The target was ribose-phosphate pyrophosphokinase from Geminicoccus.

Target sequence: MKRDWPEPRPERTVIDPERLERILVQAAREGRPVSYRQVLDMFGQRLGSGTVGHLCRVLGVVDRARAEHGLPELACLVVRASDGQPGAGYFAAGDPQDPDARAALVARRQEQAFAWAGSL

Starting nanobody, numbered sequentially along the chain: EVQLVESGGGVVQPGGSLRLSCAASGFLIIFFDMYWYRQAAGIERELIASISWLGKTKYVDSVKGRFTISRDNSENTMYLQMNSLRAEDTGLYYCAARERITSDGDPEYWGQGTLVTVSS

Here is the predicted structure of the unmutated complex.
Amino acid sequence: MKRDWPEPRPERTVIDPERLERILVQAAREGRPVSYRQVLDMFGQRLGSGTVGHLCRVLGVVDRARAEHGLPELACLVVRASDGQPGAGYFAAGDPQDPDARAALVARRQEQAFAWAGSL
Amino acid sequence: EVQLVESGGGVVQPGGSLRLSCAASGFLIIFFDMYWYRQAAGIERELIASISWLGKTKYVDSVKGRFTISRDNSENTMYLQMNSLRAEDTGLYYCAARERITSDGDPEYWGQGTLVTVSS
Repeated sequence: MKRDWPEPRPERTVIDPERLERILVQAAREGRPVSYRQVLDMFGQRLGSGTVGHLCRVLGVVDRARAEHGLPELACLVVRASDGQPGAGYFAAGDPQDPDARAALVARRQEQAFAWAGSL
Repeated sequence: EVQLVESGGGVVQPGGSLRLSCAASGFLIIFFDMYWYRQAAGIERELIASISWLGKTKYVDSVKGRFTISRDNSENTMYLQMNSLRAEDTGLYYCAARERITSDGDPEYWGQGTLVTVSS
């Protein structure tokens, strides 16, 4: 699901993957998630279904490159301000469907990103 | 939907103490800068204390050392501890919130206010 999103076309992207990664690495160093609105605002974009979709595609680009180097994902740090959870499209088919199990999975993945960032 | 609800206001003698609460629903306060404003009769609402989404506190000089802003992320509630109250602290106290973004702006959400009266 999040990992199945198509890669954005380079000429038309308004969200730079390197800058997105740097923003999320800094959030990981601080031990904090960020909201979709906060990330989009840093790229001059308003919260909406199209802009969230684009952000999620670029997150996929960042995390695929990270996985090739054995690094923890960063997409788990981007959550809704309303409940602190990623959108439903973050979860893959094999992930839990139960909300408590989903929250635990996200927290574990976030902890892996935080631990990695603390070792830098 | 989003609500901020203040409580804890009342009548108190000079030198007394009150603790105000601001319970938030519809969003998580960890993503927001939070504020206390005060409005005395006949004057414009003034900012008196703030706590950033990272926990940094600021106060206006007239309350510094007497008032303490804090928050409890697990209860999704912000507090204002008011000690050594004076007659000039009388007014309607509002909590307010603004999601942490790079753009400037006024608080996005406001409570209805809780009345504090300091009189002998």

All structures and binding effects described here were predicted by computation, and none was measured.

## Trial 1: Phe32Arg

Phe32Arg, in the binder's CDR1 loop, scored below the starting design. The phenylalanine had only grazed target Ala81, yet with arginine the nanobody could not be placed reliably on the target. So slight a contact does not explain the result, although the ring may have helped support its own loop.

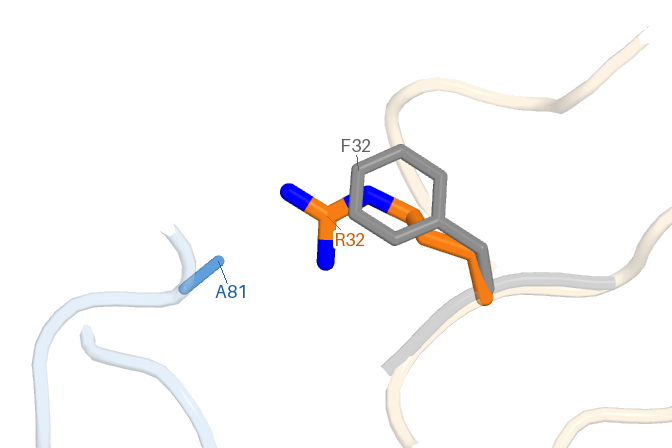
Phe32Arg is overlaid on the earlier design's pose near target Ala81, with the old side chain in gray, the new one in orange and the target in blue. Here and below, any dashes link polar atoms that lie close in one sampled model; the text follows the consensus of the predictions, so the two can differ.

## Trial 2: Phe32Ile

A second substitution at this position, Phe32Ile, was predicted to destabilize the complex relative to the start. Isoleucine kept a hydrophobic side chain where Phe32 had brushed target Ala81, but the binding mode was uncertain. With both a charged and a nonpolar replacement falling short, the size or flat shape of the ring may have mattered.

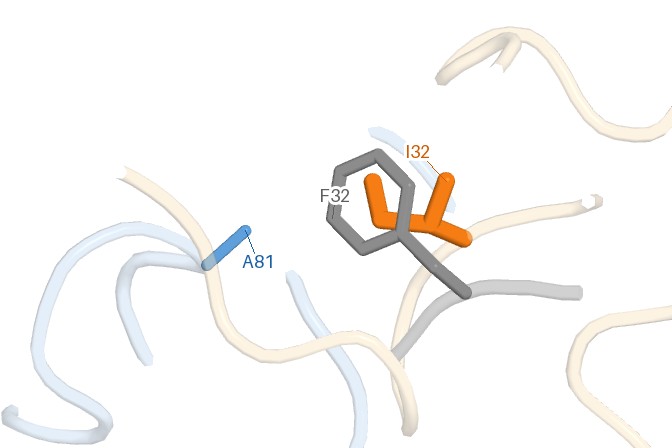
Phe32Ile is shown beside target Ala81.

## Trial 3: Thr102Lys

In CDR3, Thr102Lys scored below the starting design. Thr102 had formed hydrogen bonds with target Asp41, including a backbone bond, and the lysine variant had no dependable pose. Lysine might seem a natural partner for aspartate, but its charge sits at the end of a long, flexible chain. The short reach of the threonine hydroxyl probably suited this spot better.

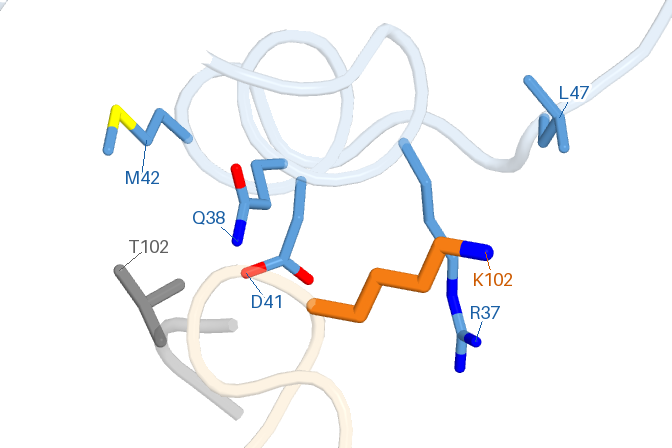
Thr102Lys is overlaid on the earlier pose with target Arg37, Gln38, Asp41, Met42 and Leu47.

## Trial 4: Glu99Gln

The CDR3 substitution Glu99Gln was predicted to destabilize the starting complex. Glu99 had hydrogen-bonded to target Ser35 and lain against target Arg37, forming a salt bridge with it. The variant gave no convincing arrangement of the two proteins. Glutamine has nearly the same shape and can still form hydrogen bonds, so the missing negative charge was the likely cause.

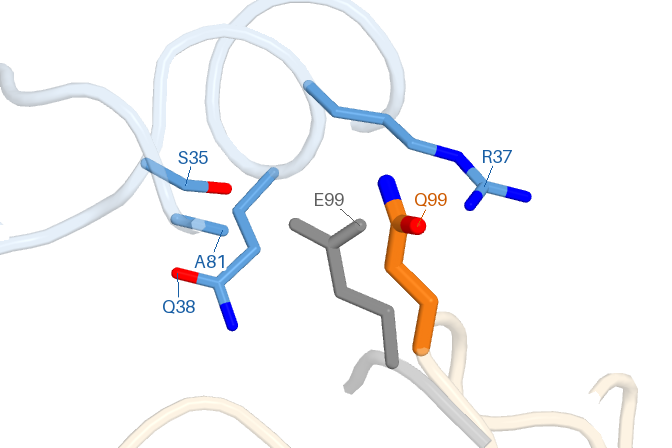
Glu99Gln is superimposed on the earlier pose among target Ser35, Arg37, Gln38 and Ala81.

## Trial 5: Arg100Ile

One residue further along CDR3, Arg100Ile scored below the start. Arg100 had engaged target Gln38 through a backbone hydrogen bond, and with isoleucine the binder's placement became unclear. A side chain can affect such a bond indirectly. Isoleucine branches close to the main chain and may have restricted the shapes open to the loop.

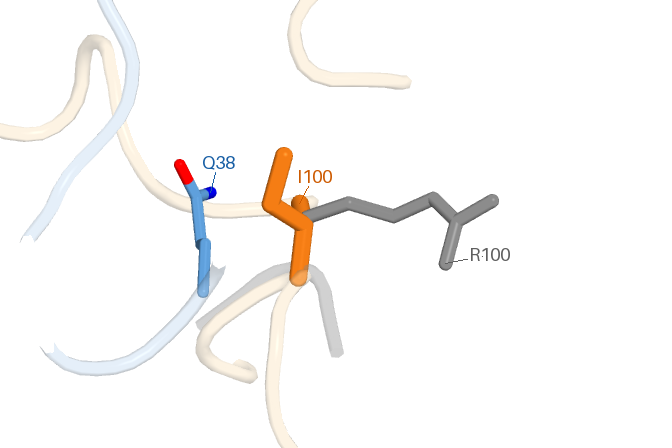
Arg100Ile is laid onto the earlier pose next to target Gln38.

## Trial 6: Glu108Thr

Near the end of CDR3, Glu108Thr was predicted to destabilize the complex compared with the start. Glu108 had joined binder Glu99 in forming salt bridges to target Arg37, and no trustworthy pose emerged without it. Threonine is shorter and uncharged, which suggests that Glu99 alone was not enough to secure the loop around this arginine.

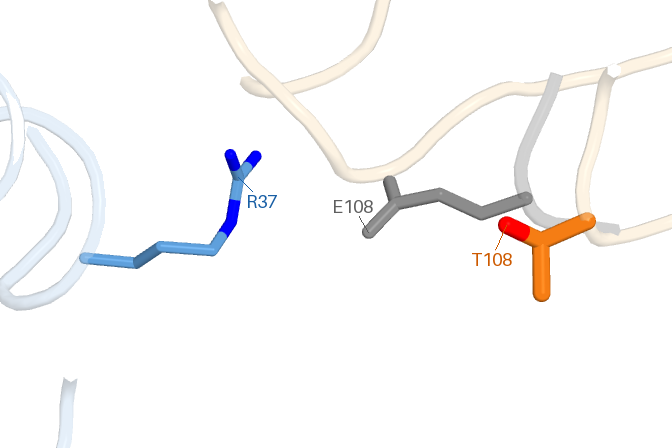
Glu108Thr is shown with target Arg37.

## Trial 7: Phe31Leu

With Phe31Leu in CDR1, the nanobody scored below the starting design. Phe31 had nestled against target Pro33, Val34, Val79 and Ala81 and made a backbone hydrogen bond to target Gln38. The leucine variant could not be positioned with confidence. Although leucine is also nonpolar, it probably could not cover this hydrophobic patch as fully as a broad aromatic ring.

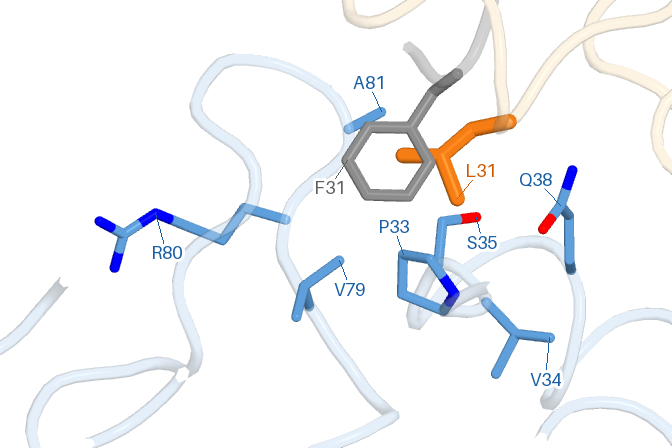
Phe31Leu is shown among target Pro33, Val34, Ser35, Gln38, Val79, Arg80 and Ala81.

## Trial 8: Phe27Arg

Phe27Arg, also in CDR1, scored below the start, which remained the current lead. Phe27 had made only glancing contact with target Ala81 and Ser82, and the arginine variant had no well-defined pose. Those contacts explain little. One possibility is that the change disturbed neighboring binder Leu28, which had formed a backbone-to-backbone hydrogen bond with target Ala81 and rested against target Asp83.

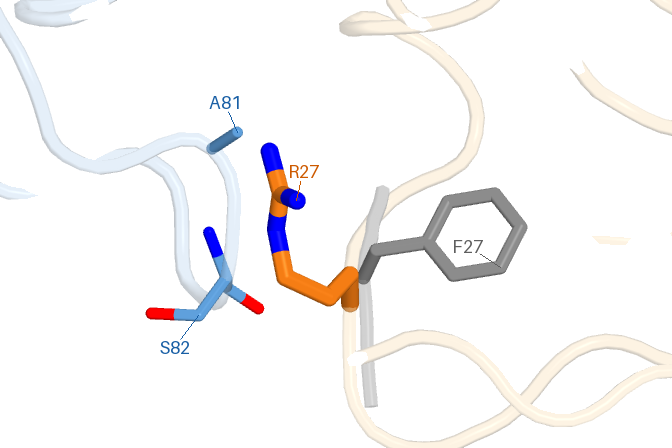
Phe27Arg is overlaid on the earlier pose beside target Ala81 and Ser82.

## Trial 9: Leu54Lys

In CDR2, Leu54Lys scored far above the starting design. Leucine had leaned against target Arg32, whereas lysine formed a salt bridge with Glu30 on a target helix. This part of the target carries charged side chains, to which leucine could offer only nonpolar contact. Lysine had the length and charge to pair with the glutamate, and that pairing plausibly accounted for the gain. The variant became the current lead, and Lys54 was carried forward.

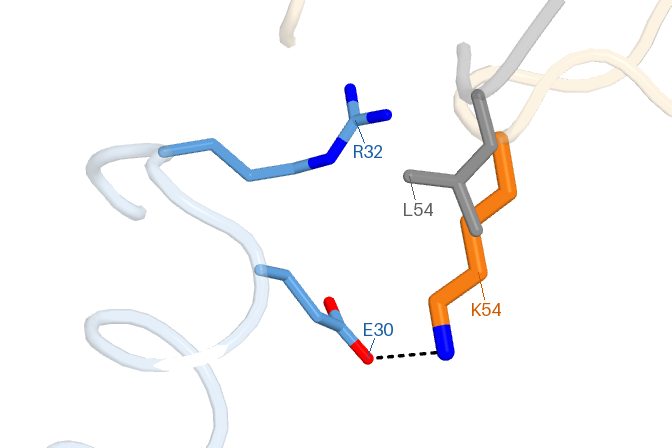
Leu54Lys is shown with target Glu30 and Arg32.

## Trial 10: Glu99Gln

Made this time alongside Lys54, Glu99Gln scored far below the current lead. In that lead, Glu99 had kept its hydrogen bond to target Ser35 and its salt bridge to target Arg37, while packing against both Arg37 and Gln38. Glutamine again left the binding mode unresolved. The added salt bridge in CDR2 apparently could not make up for removing this charge from CDR3.

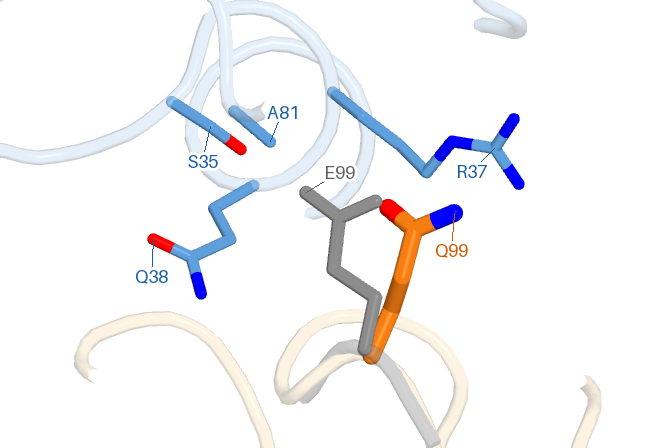
Glu99Gln is laid onto the earlier pose with target Ser35, Arg37, Gln38 and Ala81.

## Trial 11: Glu99Asp

Glu99Asp was predicted to destabilize the complex greatly relative to the current lead. Aspartate preserved the negative charge, yet the variant yielded no reliable pose. Its side chain is one methylene group shorter, so the carboxylate may have been unable to reach target Ser35 and Arg37 together. Read beside the glutamine result, this suggested that the position needed both charge and length.

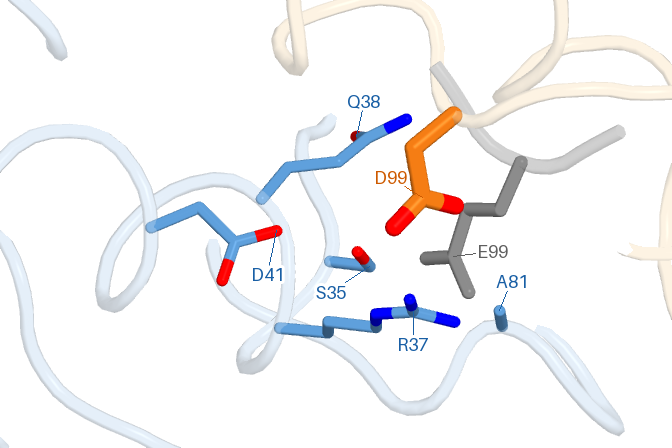
Glu99Asp is shown among target Ser35, Arg37, Gln38, Asp41 and Ala81.

## Trial 12: Glu99Tyr

The Glu99Tyr variant scored far below the current lead. No credible pose replaced the one in which glutamate had engaged target Ser35, Arg37 and Gln38. Tyrosine can form hydrogen bonds and stack against arginine, but its bulky, neutral ring was presumably a poor stand-in for a carboxylate.

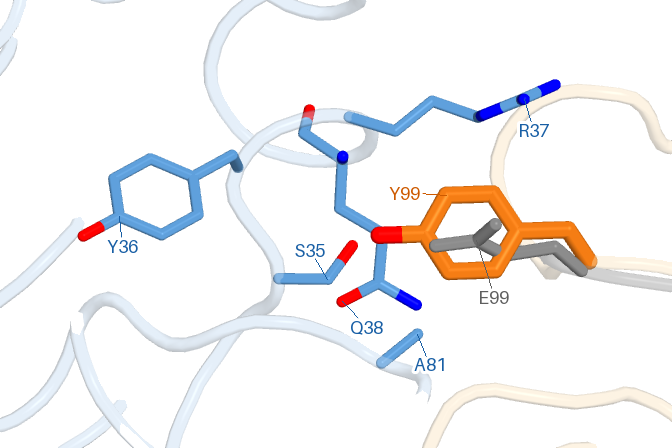
Glu99Tyr is superimposed on the earlier pose with target Ser35, Tyr36, Arg37, Gln38 and Ala81.

## Trial 13: Ile30Gln

Back in CDR1, Ile30Gln scored above the current lead. Isoleucine had lightly touched target Arg32 and Pro33, while glutamine made no lasting contact with the target. Elsewhere, binder Phe31 lost its packing against target Gln38, and binder Trp53 lost a backbone hydrogen bond to target Arg32.

The contacts therefore do not explain the improvement. A polar side chain may simply have been more comfortable at a position on the rim of the interface. The design carrying Gln30 and Lys54 became the current lead.

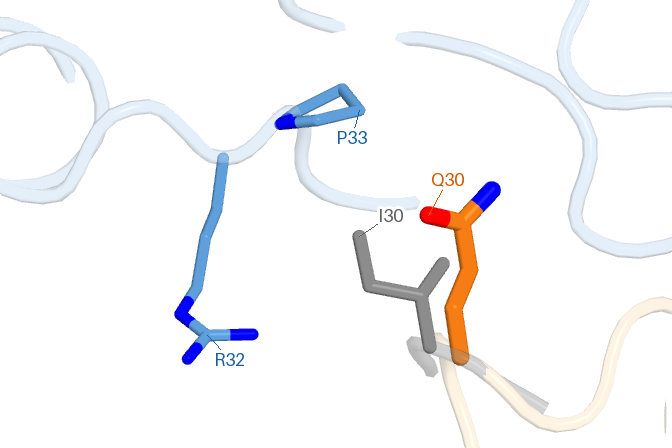
Ile30Gln is shown near target Arg32 and Pro33.

## Trial 14: Glu99His

Compared with the current lead, Glu99His in CDR3 was predicted to destabilize the complex severely. Glutamate had still supplied the hydrogen bond to target Ser35 and the packing and salt bridge with target Arg37. With histidine, the binder's position was in doubt. Histidine is polar but mostly uncharged at neutral pH, so it probably lacked the same attraction to the arginine.

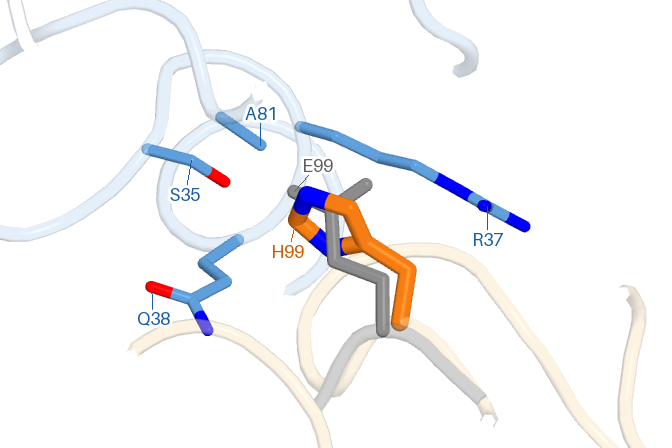
Glu99His is overlaid on the earlier pose among target Ser35, Arg37, Gln38 and Ala81.

## Trial 15: Ile101Lys

Ile101Lys, in the middle of CDR3, scored far below the current lead. Isoleucine had rested against target Asp41. Lysine instead brought its positive charge close to target Arg37, and the salt bridge between that arginine and binder Glu108 disappeared. Repulsion probably upset the arrangement around Arg37. A nearby acidic residue can make lysine look attractive, but every charge within reach of the side chain has to be considered.

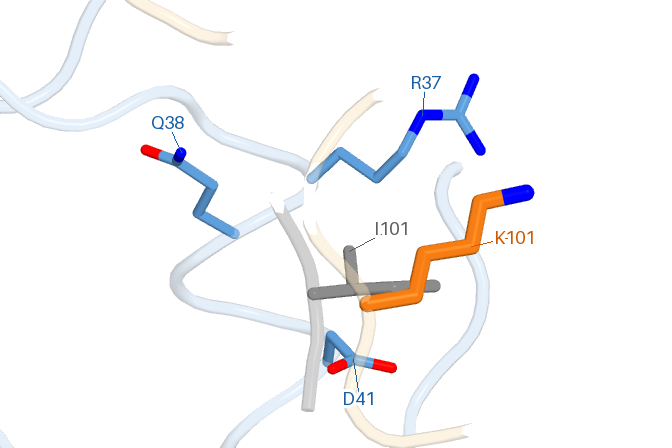
Ile101Lys is shown with target Arg37, Gln38 and Asp41.

## Trial 16: Arg100Gly

The CDR3 substitution Arg100Gly was predicted to stabilize the complex greatly relative to the current lead. Glycine retained the backbone hydrogen bond to target Gln38, and neighboring binder Ile101 gained packing against target Arg37 and Gln38. Binder Lys54 also came close to the like charge of target Arg32, a possible cost that did not cancel the gain.

Glycine permits backbone angles that other residues disfavor, and it may have let the loop settle more snugly on the target helix. Removing a positive charge near target Arg37 could also have helped, but isoleucine had done that in the starting design and lowered the score. Small size or backbone freedom fits both results better. Gly100 joined Gln30 and Lys54 in the current lead.

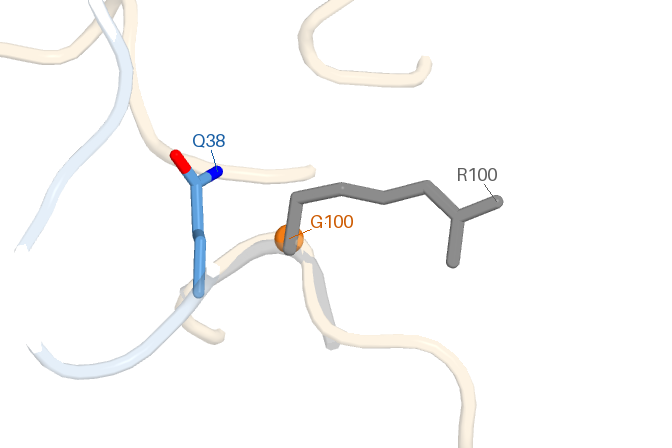
Arg100Gly is shown beside target Gln38.

## Trial 17: Glu99Arg

With Glu99Arg, the nanobody scored far below the current lead, and the substitution was not kept. Glutamate had again been paired with target Ser35 and Arg37, whereas the arginine variant could not be placed reliably. Reversing the charge removed the acidic half of the salt bridge and probably added repulsion.

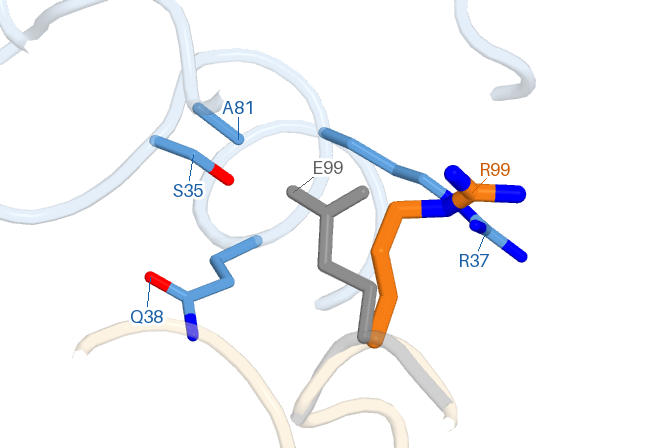
Glu99Arg is laid onto the earlier pose with target Ser35, Arg37, Gln38 and Ala81.

## What the predictions favor

The best design was that of trial 16, which combined Ile30Gln, Leu54Lys and Arg100Gly. It scored far above the start, and its interface was predicted with confidence.

Final nanobody sequence: EVQLVESGGGVVQPGGSLRLSCAASGFLIQFFDMYWYRQAAGIERELIASISWKGKTKYVDSVKGRFTISRDNSENTMYLQMNSLRAEDTGLYYCAAREGITSDGDPEYWGQGTLVTVSS

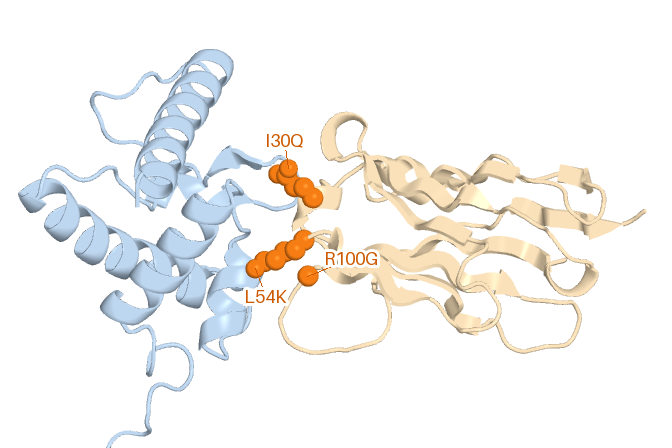
The whole final complex is shown with the target in pale blue, the binder in pale orange and the side chains that differ from the start as orange spheres.

In CDR3, the predictions favor glutamates at binder positions 99 and 108, both paired with target Arg37. Glu99 also reached target Ser35, and every replacement tried there, even aspartate, lowered the score. Between these acids, the preferred residues were glycine at 100, hydrophobic isoleucine at 101 against target Arg37, Gln38 and Asp41, and threonine at 102 for hydrogen bonding to Asp41.

In CDR1, the predictions favor aromatic Phe31 on the patch formed by target Pro33, Val34, Val79 and Ala81, with phenylalanine also retained at 27 and 32 and polar glutamine at 30. In CDR2, they favor lysine at 54, within reach of target Glu30. Binder Leu28 and Trp53 also lay in the interface, but no alternatives were tried there.

The changes to avoid, according to these predictions, are removing either glutamate that faces target Arg37, placing positive charge at binder positions 99, 101 or 102, putting isoleucine at 100, and trading the CDR1 phenylalanines for nonaromatic residues, even where they make little contact with the target.